The target was small ribosomal subunit protein bS20.

Target sequence: MATHRSAEKRDRQNKKRRARNAAVKSQTKTEIKKVLAAVESKDGESSERALKAAVRVIKKAASKGVYHKNNASRKVSRLTRKVAALKKA

Starting nanobody, numbered sequentially along the chain: QVQLQESGGGLVQAGGSLRLSCAASERSFSIEAYGWFRQGPGKEREFAAAIDWSDGSTYYADSVKGRFTISRDNDKNTVYLQMNSLKPDDTAVYYCAAALVNWEEFLREPDFYIYWGQGTQVTVSS

Here is the predicted structure of the unmutated complex.
Amino acid sequence: MATHRSAEKRDRQNKKRRARNAAVKSQTKTEIKKVLAAVESKDGESSERALKAAVRVIKKAASKGVYHKNNASRKVSRLTRKVAALKKA
Amino acid sequence: QVQLQESGGGLVQAGGSLRLSCAASERSFSIEAYGWFRQGPGKEREFAAAIDWSDGSTYYADSVKGRFTISRDNDKNTVYLQMNSLKPDDTAVYYCAAALVNWEEFLREPDFYIYWGQGTQVTVSS
Repeated sequence: MATHRSAEKRDRQNKKRRARNAAVKSQTKTEIKKVLAAVESKDGESSERALKAAVRVIKKAASKGVYHKNNASRKVSRLTRKVAALKKA
Repeated sequence: QVQLQESGGGLVQAGGSLRLSCAASERSFSIEAYGWFRQGPGKEREFAAAIDWSDGSTYYADSVKGRFTISRDNDKNTVYLQMNSLKPDDTAVYYCAAALVNWEEFLREPDFYIYWGQGTQVTVSS
């Protein structure tokens, strides 16, 4: 049975972890939106820069356990293929 | 943007060797991986080999493993495909391709590559 101090410690650690994960997810969504906006604008150079930034953030999120490896892979694949399709014009 | 130019193709007898080269323009600093793909008569384009530009890791299709070697020359922005023990089944147009992202599981897929060369014909006679 956890003591009062043990329960408080676990609670503080859980709050920190949840806050970090939420921040990482928010940053990831922001970078993905930048890729999609650049692709929609058909701006090839901006799309390439945005893709590299988004992939960096997705890789980091996956290494922190915020996203499962398979989820991260799907995000990277989808974004990369969208940029590749734009460059084939 | 990046332009890729293959060279080194030609006619060779079975058992022979060829070295393909793929020169990238001087604006290739954003590229994180290169791949070689091939398309035989009446077939879909298929993966042959890839190299992760950052750490030099290499990947091969089972059909070419042990016979083909992908390598790089950073100073010349050039990737090579050394093809040994060639077989008639290796006859194809060989394409060089470049990816902005070095995500290992997707380096075997053509849709992951953003820049493509025009291809060079390799014909292996029996």

All structures and outcomes here were computed, and none has been tested experimentally.

## Mutant 1: L100I + D111V

In the binder's CDR3, Leu100 lay against target Glu48 and Leu51 and made a backbone hydrogen bond to Lys52, while Asp111 touched Arg81 and paired with Lys88. The predicted verdict on replacing both was destabilizing for binding. Ile100 and Val111 kept the packing, but the backbone bond and salt bridge disappeared and the pose shifted. Either replacement could have been responsible, and the starting design remained the current lead.

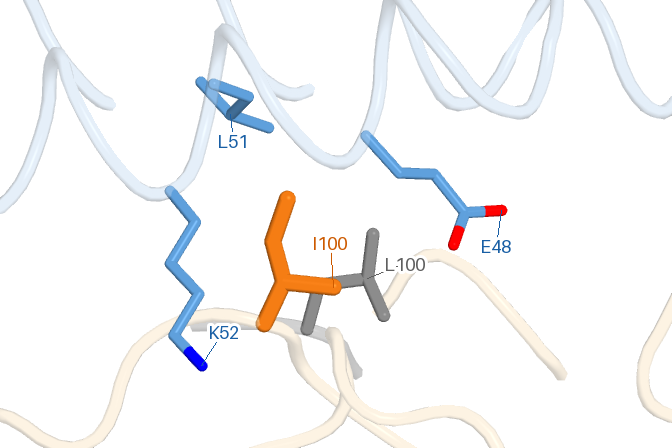
L100I near target Glu48, Leu51 and Lys52, with the old side chain gray, the new one orange and target residues blue. Each close-up shows one of several predicted models, with close polar atoms joined by dashes; the text goes by what most predictions agree on, which may be fewer bonds.

## Mutant 2: Y115F

Tyr115, in CDR3, hydrogen-bonded to target Glu48 and rested on Lys87. Once Y115F was made, the binder was predicted to grip far more loosely than the current lead, and it could not be placed reliably. Phenylalanine lacks only the hydroxyl, so the bond to Glu48 was probably an important anchor.

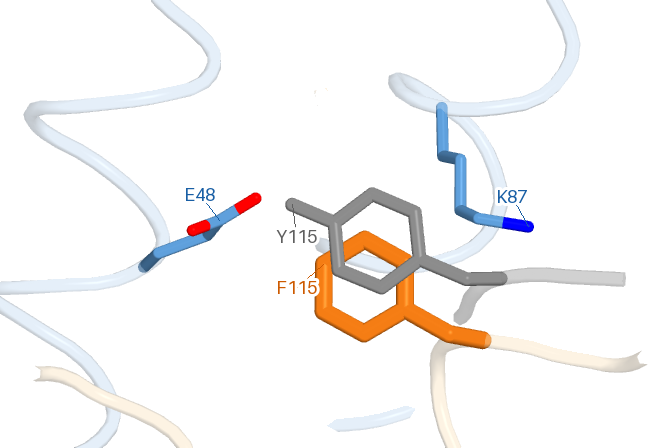
Y115F with target Glu48 and Lys87.

## Mutant 3: F106L + Y115K

Phe106, also in CDR3, covered target Ser73 and Ser77, while Tyr115 bridged Glu48 and Lys87. F106L + Y115K was likely a much poorer binder than the current lead, with no dependable pose. Losing the tyrosine could have sufficed, so this said little about Leu106.

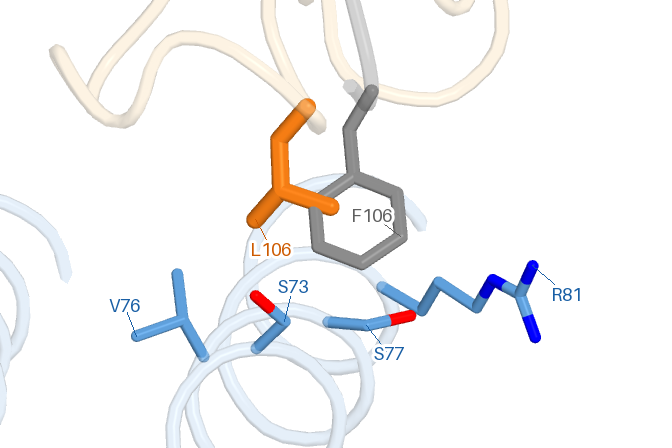
F106L with target Ser73, Val76, Ser77 and Arg81.

## Mutant 4: V101A

The binder's Val101 sat on a hydrophobic patch formed by target Leu51 and Val55. The V101A mutant was expected to bind far less tightly than the current lead. Its placement became uncertain, perhaps because a lone methyl group left the patch poorly covered.

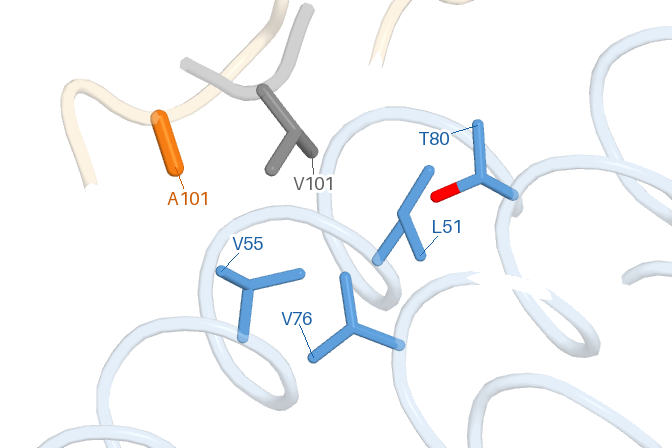
V101A with target Leu51, Val55, Val76 and Thr80.

## Mutant 5: V101W

Here tryptophan replaced the same valine over target Leu51 and Val55. In the model, V101W behaved as a severely compromised binder, with no trustworthy pose. The indole was probably too bulky, suggesting that shape mattered here as well as hydrophobicity.

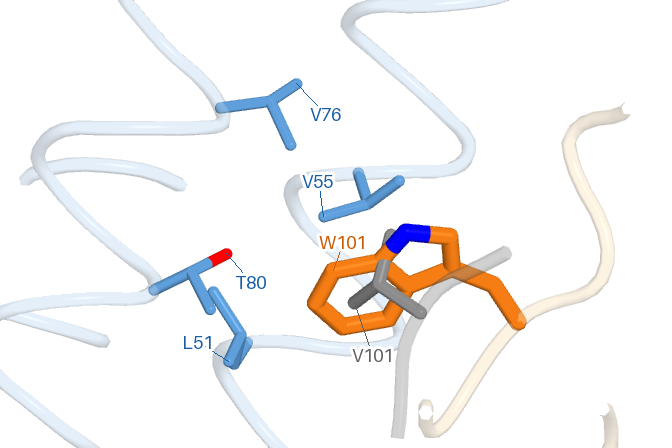
V101W with target Leu51, Val55, Val76 and Thr80.

## Mutant 6: S30T + V101F + I114A

Ser30, in CDR1, made a backbone hydrogen bond to target Lys52. In CDR3, Val101 covered target Leu51 and Val55, and Ile114 leaned on Ala84 and Lys87. The computed verdict on these replacements was strongly destabilizing, and no clear pose emerged. Crowding at 101 and lost packing at 114 were both plausible, but could not be separated from any effect of Thr30.

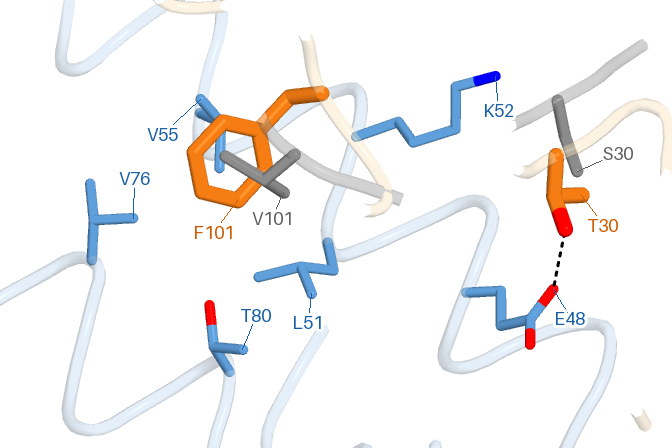
V101F and S30T with target Glu48, Leu51, Lys52 and Val55.

## Mutant 7: S30Q + D111P + Y115M

The binder's Ser30 bonded to target Lys52, Asp111 engaged Arg81 and Lys88, and Tyr115 held Glu48 and Lys87. With all three replaced, the predicted grip was far looser than the current lead's, and the docking was unreliable. Methionine could not supply the tyrosine's hydroxyl, and proline may also have distorted the loop.

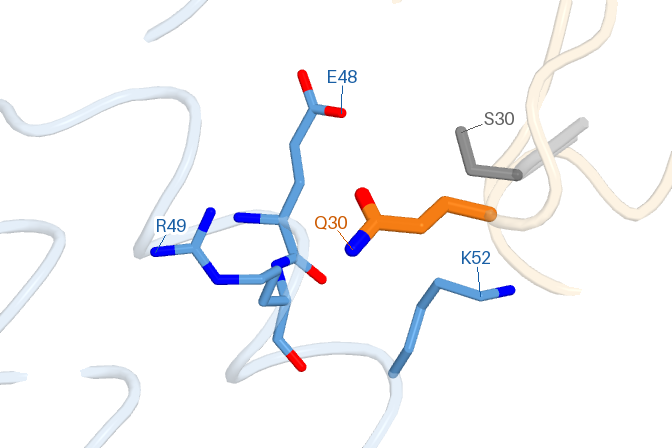
S30Q, laid onto the earlier design's pose, with target Glu48, Arg49 and Lys52.

## Mutant 8: L100V + F106L

The binder's Leu100 contacted target Glu48, Leu51 and Lys52, and Phe106 lay over Ser73 and Ser77. L100V + F106L was likely a better binder and became the current lead. Val100 gave up Leu51 but kept Glu48 and the backbone bond to Lys52, while Leu106 settled on Val76 and Ser77. Binder Ser30 gained a hydrogen bond to Glu48, though Glu105 lost its bond to Ser73 and Glu109 its salt bridge to Arg81. The smaller side chains may have seated the loop better, but neither was tested alone.

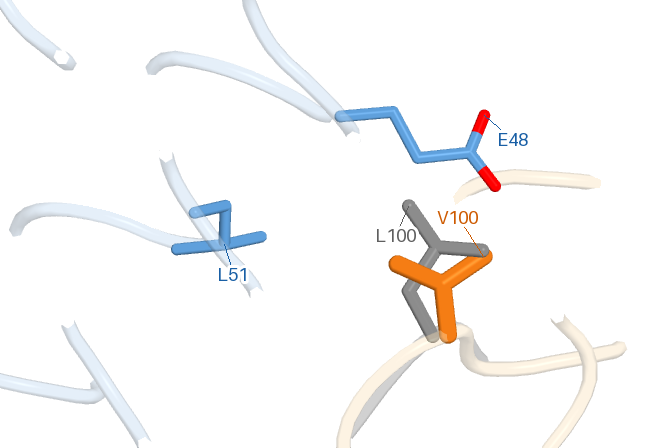
L100V with target Glu48 and Leu51.

## Mutant 9: V101I + Y115I

The binder's Val101 now touched target Leu51, Lys52 and Val55, and Tyr115 hydrogen-bonded to both Glu48 and Lys87. The double isoleucine mutant was expected to bind much less tightly than the current lead, and its pose was unresolved. Removing the tyrosine was again the obvious suspect, leaving the effect of Ile101 unknown.

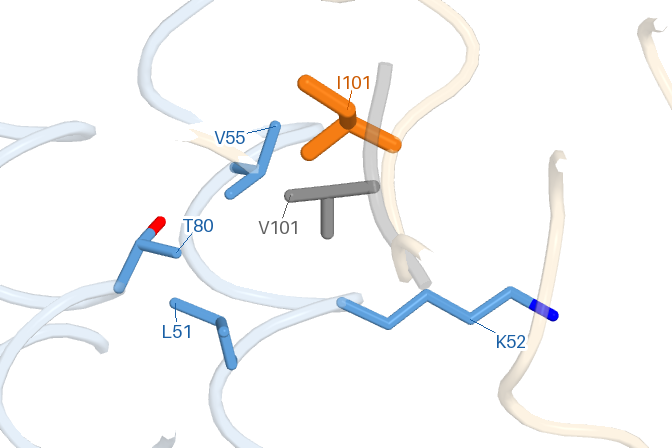
V101I with target Leu51, Lys52, Val55 and Thr80.

## Mutant 10: I114F

The binder's Ile114 nestled against target Val83, Ala84 and Lys87. I114F behaved computationally as a compromised binder relative to the current lead. The ring kept Val83 and Ala84 and reached Glu48, Leu51 and Thr80, but left Lys87. Binder Ser30 and Val100 lost their backbone bonds to Lys52, while Phe29 gained one. The extra bulk seemed to disturb neighboring contacts more than it helped.

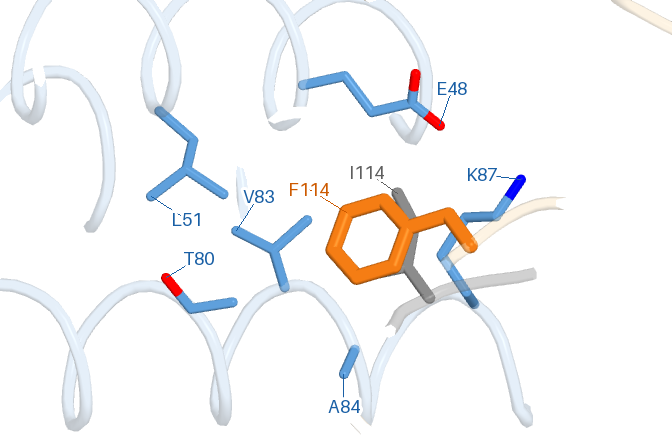
I114F with target Glu48, Leu51, Thr80, Val83, Ala84 and Lys87.

## Mutant 11: S30D + E32R

In CDR1, Ser30 hydrogen-bonded to target Glu48 and Lys52, and Glu32 formed a salt bridge with Lys52. The predicted verdict on this pair was strongly destabilizing, with no credible pose. Each replacement would have put like charges together, Asp30 beside Glu48 and Arg32 beside Lys52, so repulsion was a reasonable explanation.

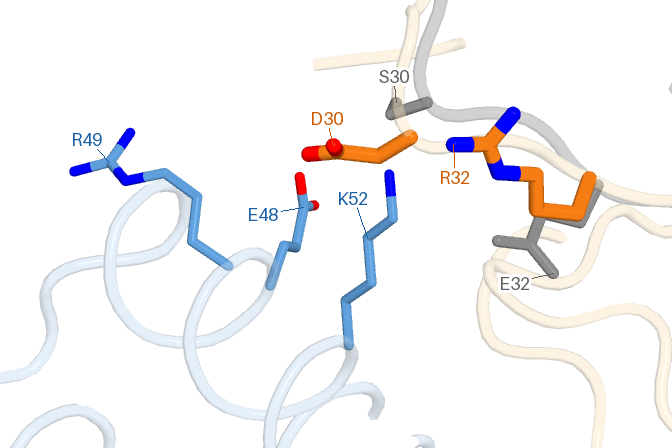
S30D and E32R with target Glu48, Arg49 and Lys52.

## Mutant 12: E32W + E105W

The binder's Glu32 paired with target Lys52, whereas Glu105, in CDR3, only grazed Ser73. Once both became tryptophan, the modelled grip was far looser than the current lead's, and the binder's position was uncertain. The lost salt bridge seemed the likelier cause, although added bulk at 105 could have contributed.

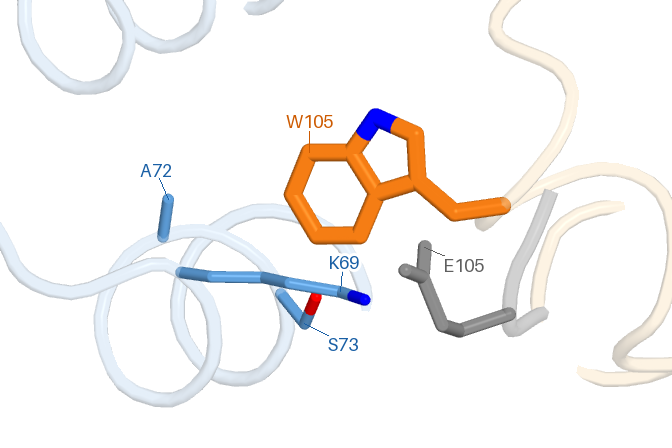
E105W with target Lys69, Ala72 and Ser73.

## Mutant 13: S30P + L106G

The binder's Ser30 bonded to target Glu48 and Lys52, and Leu106 covered Val76 and Ser77. S30P + L106G was likely a far poorer binder than the current lead. Pro30, lacking both a hydroxyl and a backbone NH, only brushed Lys52, and Gly106 made no lasting contact. Binder Arg27 paired with Glu48 and Phe112 moved from Thr80 to Val76 and Ser77, apparently without making up for those losses.

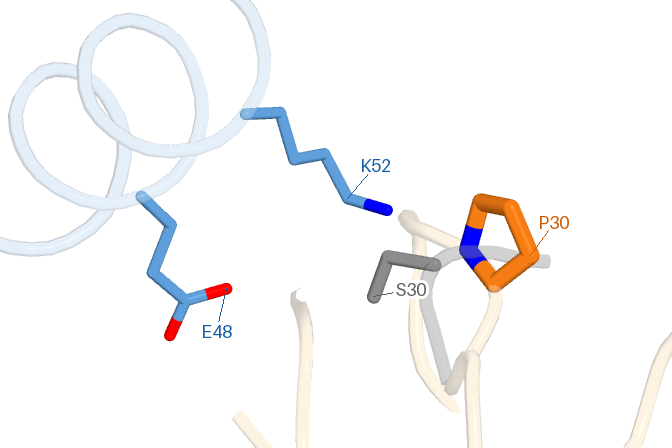
S30P with target Glu48 and Lys52.

## Mutant 14: N102T

Asn102, in CDR3, held target Lys59 through a backbone hydrogen bond. The N102T mutant was expected to bind more tightly and became the current lead. Thr102 kept that bond, and binder Ser30 lost its bond to Glu48, so the contacts did not explain the gain. The branched threonine may have steadied the loop.

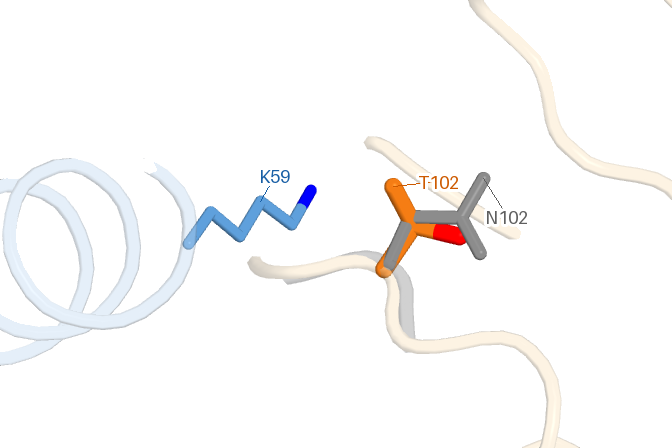
N102T with target Lys59.

## Mutant 15: V101L + I114L

The binder's Val101 lay on target Leu51, Lys52 and Val55, and Ile114 on Val83, Ala84 and Lys87. With leucine at both positions, the mutant behaved in the model as a severely compromised binder. Yet both leucines kept those contacts, Leu114 added Glu48, and binder Trp103 merely traded Ile58 for Val55. These small changes did not account for so large a drop.

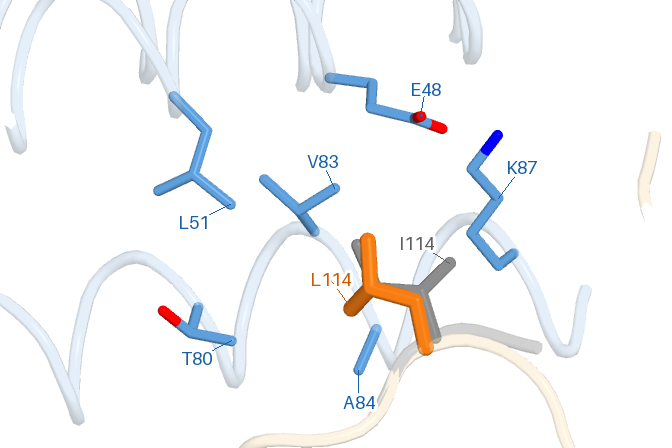
I114L with target Glu48, Val83, Ala84 and Lys87.

## Mutant 16: I114L

This time only Ile114 was replaced, beside target Val83, Ala84 and Lys87. The computed verdict was neutral for binding, and the current lead was retained. Leu114 kept all three partners and added Glu48, suggesting that a similarly sized aliphatic group fitted. The preceding drop therefore pointed to V101L, alone or together with I114L.

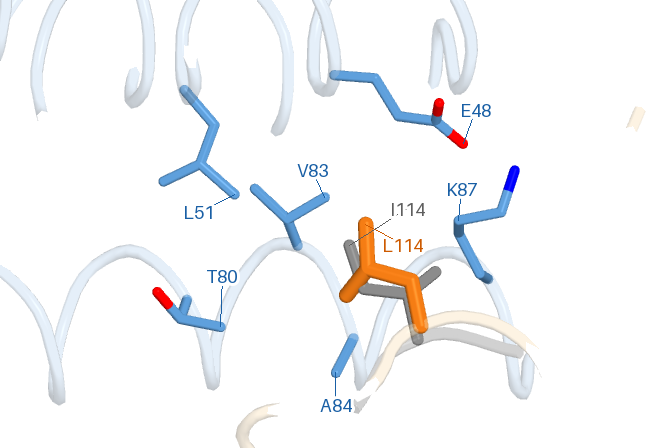
I114L with target Glu48, Leu51, Thr80, Val83, Ala84 and Lys87.

## Mutant 17: V101L + D111W + F112Y

In CDR3, Val101 touched target Leu51, Lys52 and Val55, Asp111 rested on Arg81, and Phe112 on Thr80. With these replacements made, the binder was predicted to grip more tightly than the current lead, and all three were kept. Leu101 shifted to Lys52, Val55 and Arg56, Trp111 lay on Val76 and Ser77, and Tyr112 on Val55 and Val76. In CDR1, Ser28 bonded to Glu48 and Phe29 made a backbone bond to Lys52, while Ser30 and Val100 lost theirs. The aromatic pair may have covered the hydrophobic surface better and let Leu101 fit differently, but no single replacement could be credited.

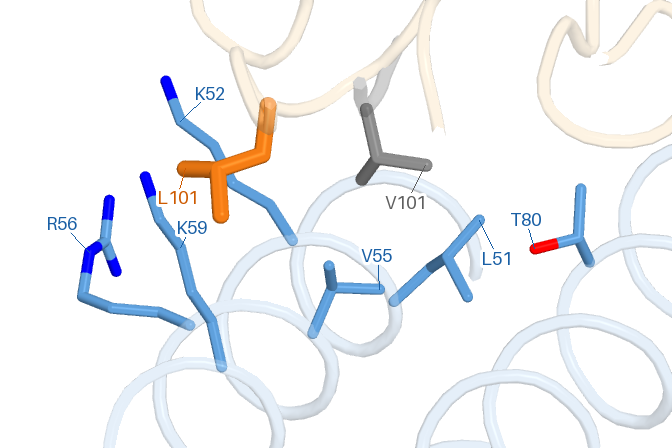
V101L with target Leu51, Lys52, Val55 and Arg56.

## What the target wanted

Mutant 17 was the best design, with a confidently modelled interface and far better predicted binding than the start. It carried L100V + V101L + N102T + F106L + D111W + F112Y.

Final sequence: QVQLQESGGGLVQAGGSLRLSCAASERSFSIEAYGWFRQGPGKEREFAAAIDWSDGSTYYADSVKGRFTISRDNDKNTVYLQMNSLKPDDTAVYYCAAAVLTWEELLREPWYYIYWGQGTQVTVSS

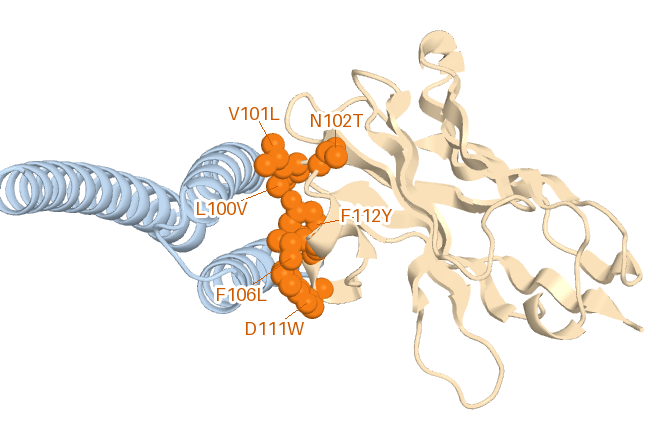
The whole final complex, with the target pale blue, the binder pale orange and side chains that differ from the start as orange spheres.

The predictions favored hydrophobic CDR3 side chains against the target's helices: Val100 on Leu51, Leu101 on Val55, Trp103 across Val55, Ile58, Lys59 and Ala62, and Leu106, Trp111 and Tyr112 around Val76. Position 101 suited a medium aliphatic residue, with leucine favored only alongside Trp111 and Tyr112, and position 114 suited isoleucine or leucine.

Around that core, they favored polar partners for the target's charges: binder Tyr115 for Glu48 and Lys87, acidic Glu32 for Lys52, and Thr102 with its backbone bond to Lys59. The starting salt bridges to target Arg81 and Lys88 appeared dispensable. The predictions argued against losing the Tyr115 hydroxyl, putting alanine or tryptophan at 101, or putting phenylalanine at 114. Less certainly, because these replacements came in pairs, they also disfavored like charges facing Glu48 or Lys52, proline at 30 and glycine at 106.